Shaping a minibinder against a nucleotidyltransferase substrate binding protein

The starting design is a 63-residue minibinder that lays its second and third helices against a mostly helical face of its target, a nucleotidyltransferase substrate binding protein from Gammaproteobacteria. Nothing here has been assayed; all structures and all changes in binding are a model's predictions.

Target sequence: MSVDLNLELLGNALARLQESLDFPASQPLVVDASIQRFEFCIELTWKTLKKALAMEGIAANTPRECLQQAYAAHWLQNETEWLSMLKDRNLTSHTYKEEVALDIYQRLPAHLSAMQALHQLLGQRFDA

Starting design: MTEKEENELAVETLRRKIKEGKENPPTPEELREIVAAHDLVIQTNDPEIAKELRPAVVDLAFN

The two are predicted to dock like this:
């Protein structure tokens, strides 16, 4: 089985998000870059989940359907965390407000850990 | 000044790669370049520009 290009691109995006979270939040662009990388990571996560589910013969056309099916497949451990992640993705349209940006930023390590765990599981399942 | 010019080039490069990818389906290497170019814009430019261009990058990479 060949490694899906989607998993490679997602893995690279997750590594970029991790890099920005290793810098101090007081650095001017770190919060903004981390949120932008998070937005990209979660979009890639949904597309990757949709493709992985399709390879298992499961149709899912929305992020909500993808979460339901991935949870049923035991690919996700903490549904509440994934719902929190979806809420934060929607809140990123309001990050022009500093307090909103900082609130999202502080939750990003947990979101990253959840996406990394999923990426690792899918990589093992679809390993080339 | 050089930093501003570098940032403007990064945005111009990403916009060009997006346009080319819409005209002809990108190869895997071209997709890696598009994603890398998007991340460079995140690092070096106003967050609003990267946010504006993100939907096109996602569509090309995962269409």
């Amino acid at each position: 089985m060949s490694v899906d290009l989607n998993l490679e691109l997602l893995g690279n995006a997750l590594a970029r998000l991790q890099e920005s979270l290793d810098f101090p939040a007081s650095q001017p662009l770190v919060v903004d870059a981390s949120i932008q990388r998070f937005e990209f990571c979660i979009e890639l996560t949904w597309k990757t989940l949709k493709k992985a589910l399709a390879m298992e013969g499961i149709a899912a056309n929305t992020p909500r359907e993808c979460l339901q099916q991935a949870y049923a497949a035991h690919w996700l451990q903490n549904e509440t965390e994934w719902l929190s992640m979806l809420k934060d993705r929607n809140l990123t349209s309001h990050t022009y407000k500093e307090e909103v940006a900082l609130d999202i930023y502080q939750r990003l390590p947990a979101h990253l850990s959840a996406m990394q765990a999923l990426h690792q599981l899918l990589g093992q399942r679809f390993d080339a | 000044m050089t930093e501003k010019e570098e940032n403007e080039l990064a945005v111009e490069t990403l916009r060009r790669k997006i346009k080319e990818g819409k005209e002809n389906p990108p190869t895997p290497e071209e997709l890696r370049e598009i994603v890398a170019a998007h991340d460079l814009v995140i690092q070096t430019n106003d967050p609003e520009i990267a946010k504006e261009l993100r939907p096109a990058v996602v569509d090309l990479a995962f269409n």

The binder's V35, H38, R54, V57 and V58 gather around the target's F40. Toward one end of the site, binder P28 and F62 rest on target leucines, and toward the other, binder I42 lies on a target helix. Salt bridges join binder R32 to target E8, binder D39 to target R16 and R37, and binder R54 to target E39. Each round makes substitutions in the binder and compares the result with the current lead, initially the starting design.

Binder R54 lies against target E39 and F40, pairing its charge with E39. If we introduce R54Y, what happens to predicted binding? It decreases, and the starting design stays. The variant cannot be placed on the target with confidence, so there are no contacts to read, though a rigid ring may fit poorly where a flexible chain lay.

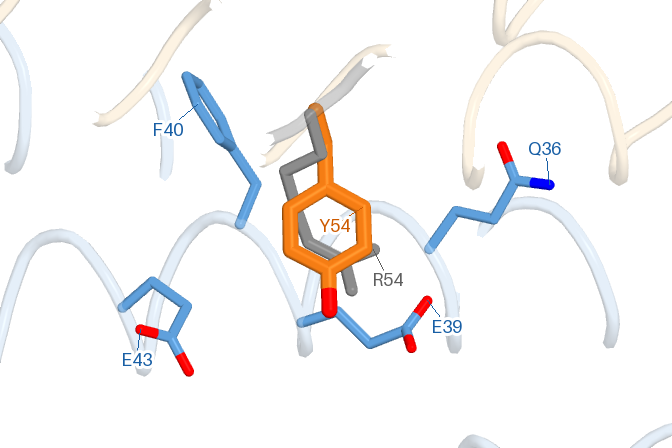
R54Y, with the old side chain in gray, the new one in orange, and target Q36, E39, F40 and E43 in blue. In every panel, a dashed line is a polar contact in that particular model; some don't hold up in repeat predictions, and the text doesn't count them.

Binder I42 rests on target A33, Q36 and R37. Is it correct to say that I42Q is predicted to outperform the current lead? No, it is predicted to underperform, and I42 stays. No reliable pose emerges, but a polar amide is probably a poor match for a patch formed by alanine and the carbon stems of longer side chains.

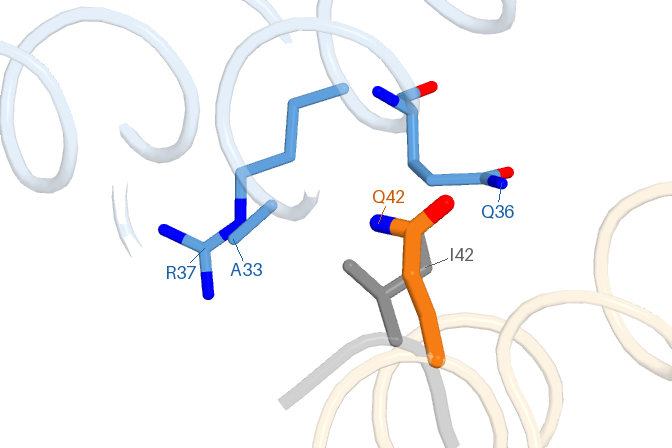
I42Q beside target A33, Q36 and R37.

Binder F62 touches target N6, L9, L44 and K47. Compared with the current lead, does F62H improve modelled binding? No, the two are on a par, and F62 is kept. Histidine holds on to target L44 and K47 but not N6 or L9, and binder R32 stops packing against target E8. A smaller ring seems to cover enough of this patch.

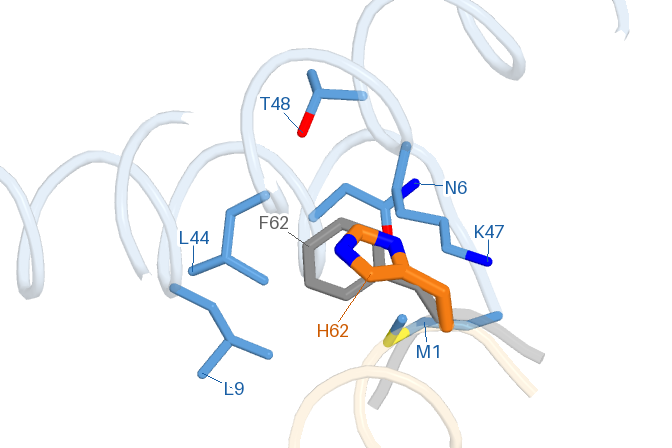
F62H among target residues including N6, L9, L44 and K47.

Binder D39 leans on target R16 and forms salt bridges with R16 and R37, while binder A50 only grazes target Q36. What is D39Q+A50M likely to do to binding? Likely nothing, by the prediction, so neither is adopted. Q39 still leans on target R16 but loses the salt bridges, and M50 settles against target Q36. Either the bridges are dispensable or the methionine offsets their loss; the pair cannot tell us which.

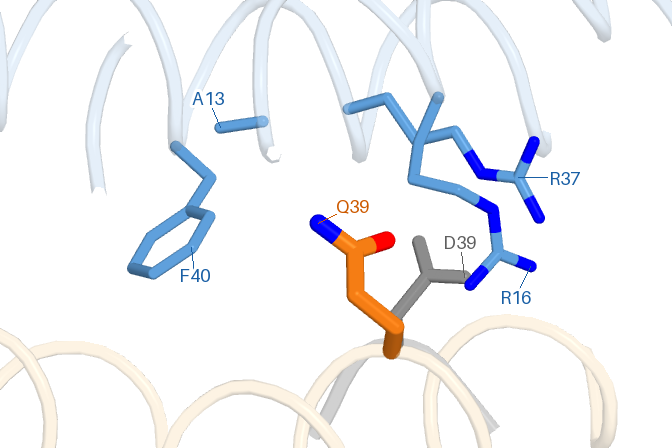
D39Q with target A13, R16, R37 and F40.

We need a binder at least as good as the current lead. Does R54M, which replaces the arginine lying on target E39 and F40, clear that bar? Yes, it is predicted to surpass it by a wide margin, and it becomes the current lead. M54 lies across target E39, F40 and E43, and binder K51 takes over the salt bridge to E39. Methionine probably fits well against the ring and the carbon stems of the glutamates, while the nearby lysine satisfies the charge.

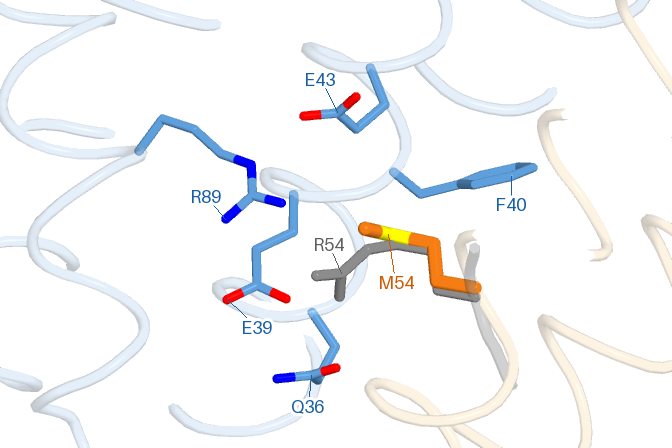
R54M with target Q36, E39, F40, E43 and R89.

Besides that salt bridge, binder K51 makes a backbone hydrogen bond with target Q36 and a hydrogen bond to the backbone of target T92. Is K51L a substitution we would regret ordering? Probably, since predicted binding gets worse, and K51 stays. Leucine merely brushes target E39, and binder P47 loses its contact with target Q36. This spot appears to need the reach and charged tip of lysine.

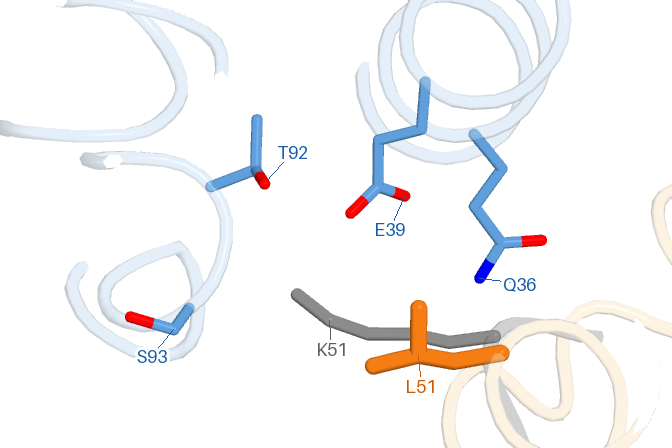
K51L near target Q36, E39, T92 and S93.

Binder P28, in the second helix, sits on target L5. Suppose we introduce P28A: what happens to computed binding? It stays put, and so does the current lead. Alanine sits on the same leucine, which suggests that this contact does not depend on the proline ring.

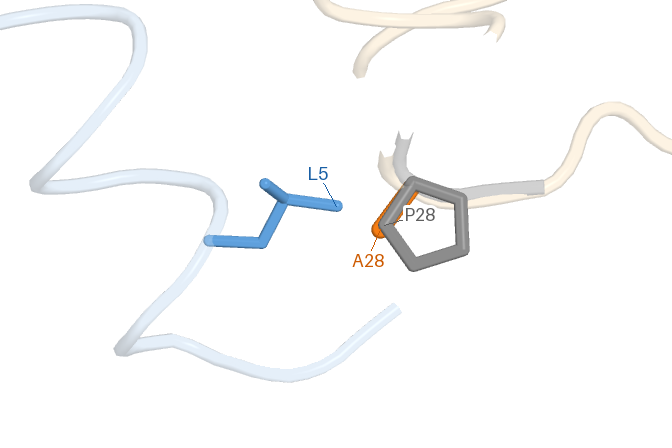
P28A next to target L5.

While binder P28 meets target L5, binder L31 meets target M1. Would it be correct to expect P28V+L31F to outperform the current lead? No, it underperforms badly in the prediction and is set aside. There is no trustworthy pose to inspect. Phenylalanine may crowd the start of the target chain, or valine may suit the binder helix poorly, but neither substitution is tested alone.

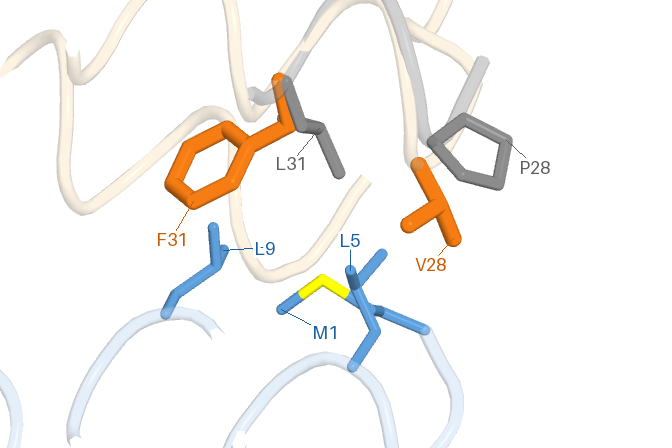
P28V+L31F laid onto the earlier design's pose, with target M1, L5 and L9.

Binder K22, in the first helix, has no lasting contact with the target, and binder A61, in the third, just skims target M1, N6 and L9. Does K22E+A61V bind better than the current lead in the model? Yes, predicted binding improves, and both substitutions are carried forward. V61 presses against target M1 and L9 and makes a backbone hydrogen bond with N6, while E22 remains unengaged. Fuller hydrophobic packing is a plausible reason, although the charge reversal may also contribute.

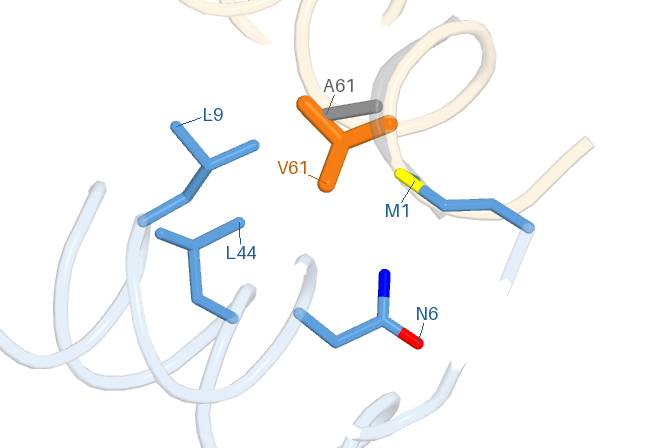
A61V with target M1, N6, L9 and L44.

Binder M54 spans target E39, F40 and E43. What is M54Y likely to do? It is expected to diminish binding sharply, so M54 stays. Tyrosine retains only target F40. Elsewhere, binder P47 gains a backbone hydrogen bond with target Q36 and binder F62 reaches target F40 and E43, but binder L31, V35 and H38 let go of target M1, L9 and F40, respectively. The bulky ring seems to tip the binder and loosen its second helix from the target.

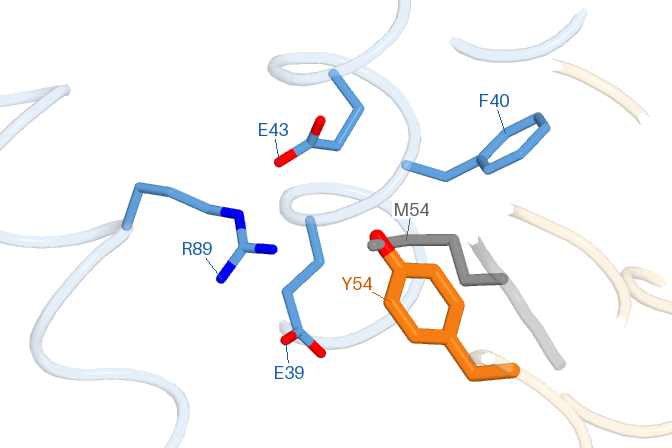
M54Y with target E39, F40, E43 and R89.

M54E puts an acid in place of the same methionine on target E39, F40 and E43. Is it at least as good as the current lead? Yes, it matches it in predicted binding, though it does not replace it. E54 lies against target E39 and F40 and hydrogen-bonds to the F40 backbone, while binder K51 loses its backbone bond with target Q36. Since a like charge is tolerated close to target E39, shape may matter more here than charge.

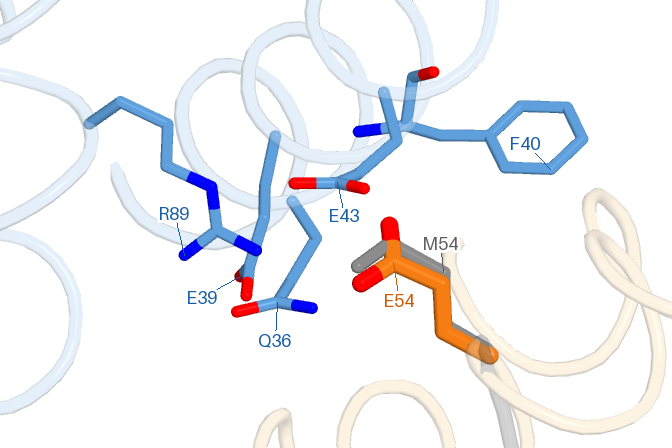
M54E with target Q36, E39, F40, E43 and R89.

Binder D46 lies in the loop before the third helix and makes no consistent contact with the target. Would we regret ordering D46P? No, it improves predicted binding and joins the current lead. Proline makes no consistent contact either, so the interface does not explain the gain. It may stiffen the loop and help position the helix that follows.

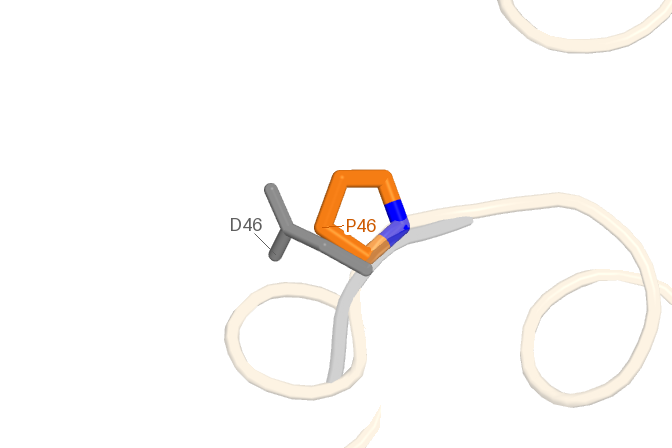
D46P, with no target residue close enough to be drawn.

Binder M54 still covers target E39, F40 and E43. What happens to modelled binding if we introduce M54N? It decreases, and methionine is retained. Asparagine hardly reaches those residues, although binder V61 picks up target L44. Being shorter than methionine or glutamate, it probably leaves the space underfilled.

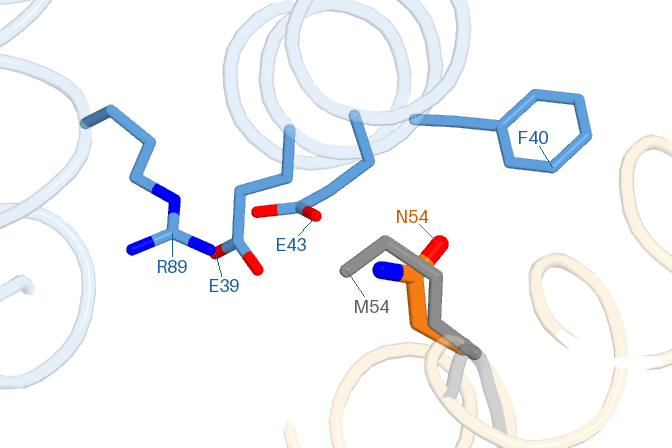
M54N with target E39, F40, E43 and R89.

Binder H38 touches target F40, which binder M54 also contacts along with target E39 and E43. Is it fair to say that H38Y+M54R outperforms the current lead in the model? No, it underperforms, and neither substitution is kept. Y38 stays on target F40, and binder V61 gains target L44. R54 lies on target E39 and F40 and restores its salt bridge, but misses E43 and comes near the like charge of target R89. The earlier comparison of arginine with methionine points to M54R as the likely cost, leaving the effect of H38Y unknown.

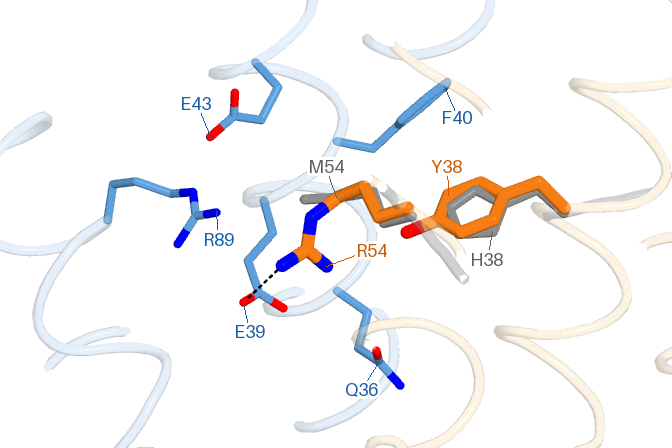
H38Y+M54R with target Q36, E39, F40, E43 and R89.

Binder V57 sits against target F40. Does V57A meet the bar set by the current lead? No, its predicted binding falls far short, and V57 stays. Alanine has no stable contact with the target, and binder L31 loses target M1. The valine's methyl groups appear to be an important part of the enclosure around the target's ring.

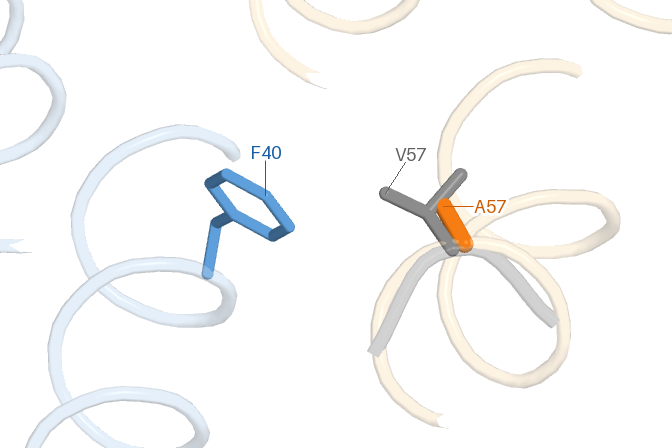
V57A beside target F40.

Binder D39 rests on target R16 and pairs with the charges of R16 and R37. What is D39G likely to do to binding? The prediction is a large loss, so D39 remains. Only a backbone hydrogen bond links glycine to target R37, and a new hydrogen bond from binder Q43 to that arginine does not make up the difference. Because glutamine is tolerated here alongside A50M, lost packing or a less stable helix may matter as much as the lost charge.

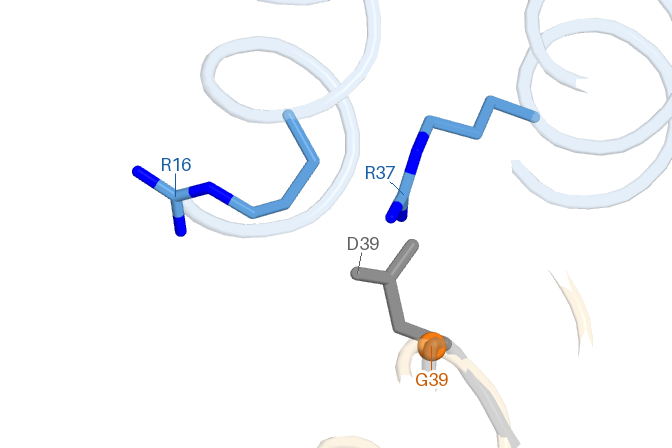
D39G with target R16 and R37.

Binder V35 touches target L9 and F40, and binder V57 also meets F40. Is V35L+V57Y an order we would regret? Probably, because computed binding gets much worse, and both valines stay. The model finds no dependable pose. Larger side chains may overfill the space around target F40, though the loss cannot be assigned to either one.

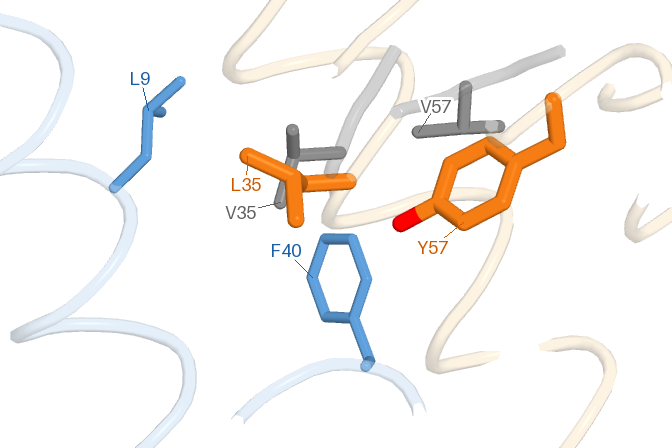
V35L+V57Y with target L9 and F40.

The best design overall carries K22E+D46P+R54M+A61V. It is predicted to bind far better than the starting design, and its interface is modelled with confidence.

Final design: MTEKEENELAVETLRRKIKEGEENPPTPEELREIVAAHDLVIQTNPPEIAKELMPAVVDLVFN

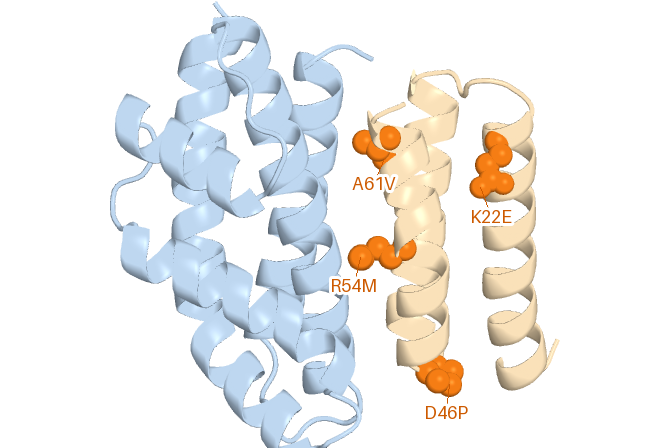
The whole final complex, with the target in pale blue, the binder in pale orange, and side chains that differ from the start as orange spheres.

Against this target, the predictions favor a snug enclosure of target F40 by binder V35, H38, M54, V57 and V58. Binder position 54 does best with a flexible side chain of medium length: methionine gives the clearest gain and glutamate matches it, while asparagine, arginine and tyrosine fare worse. Avoid shrinking binder V57 or enlarging it together with V35.

Around that center, the predictions favor a hydrophobic residue at binder position 42, a lysine at 51 to reach target E39 and T92, and a side chain such as aspartate, rather than glycine, at 39 to meet target R16. Binder V61 on target L9, introduced together with E22, is also favored, as is proline at binder loop position 46. Toward the edge, the binder tolerates alanine at 28 and histidine at 62, but the model argues strongly against combining valine at 28 with phenylalanine at 31.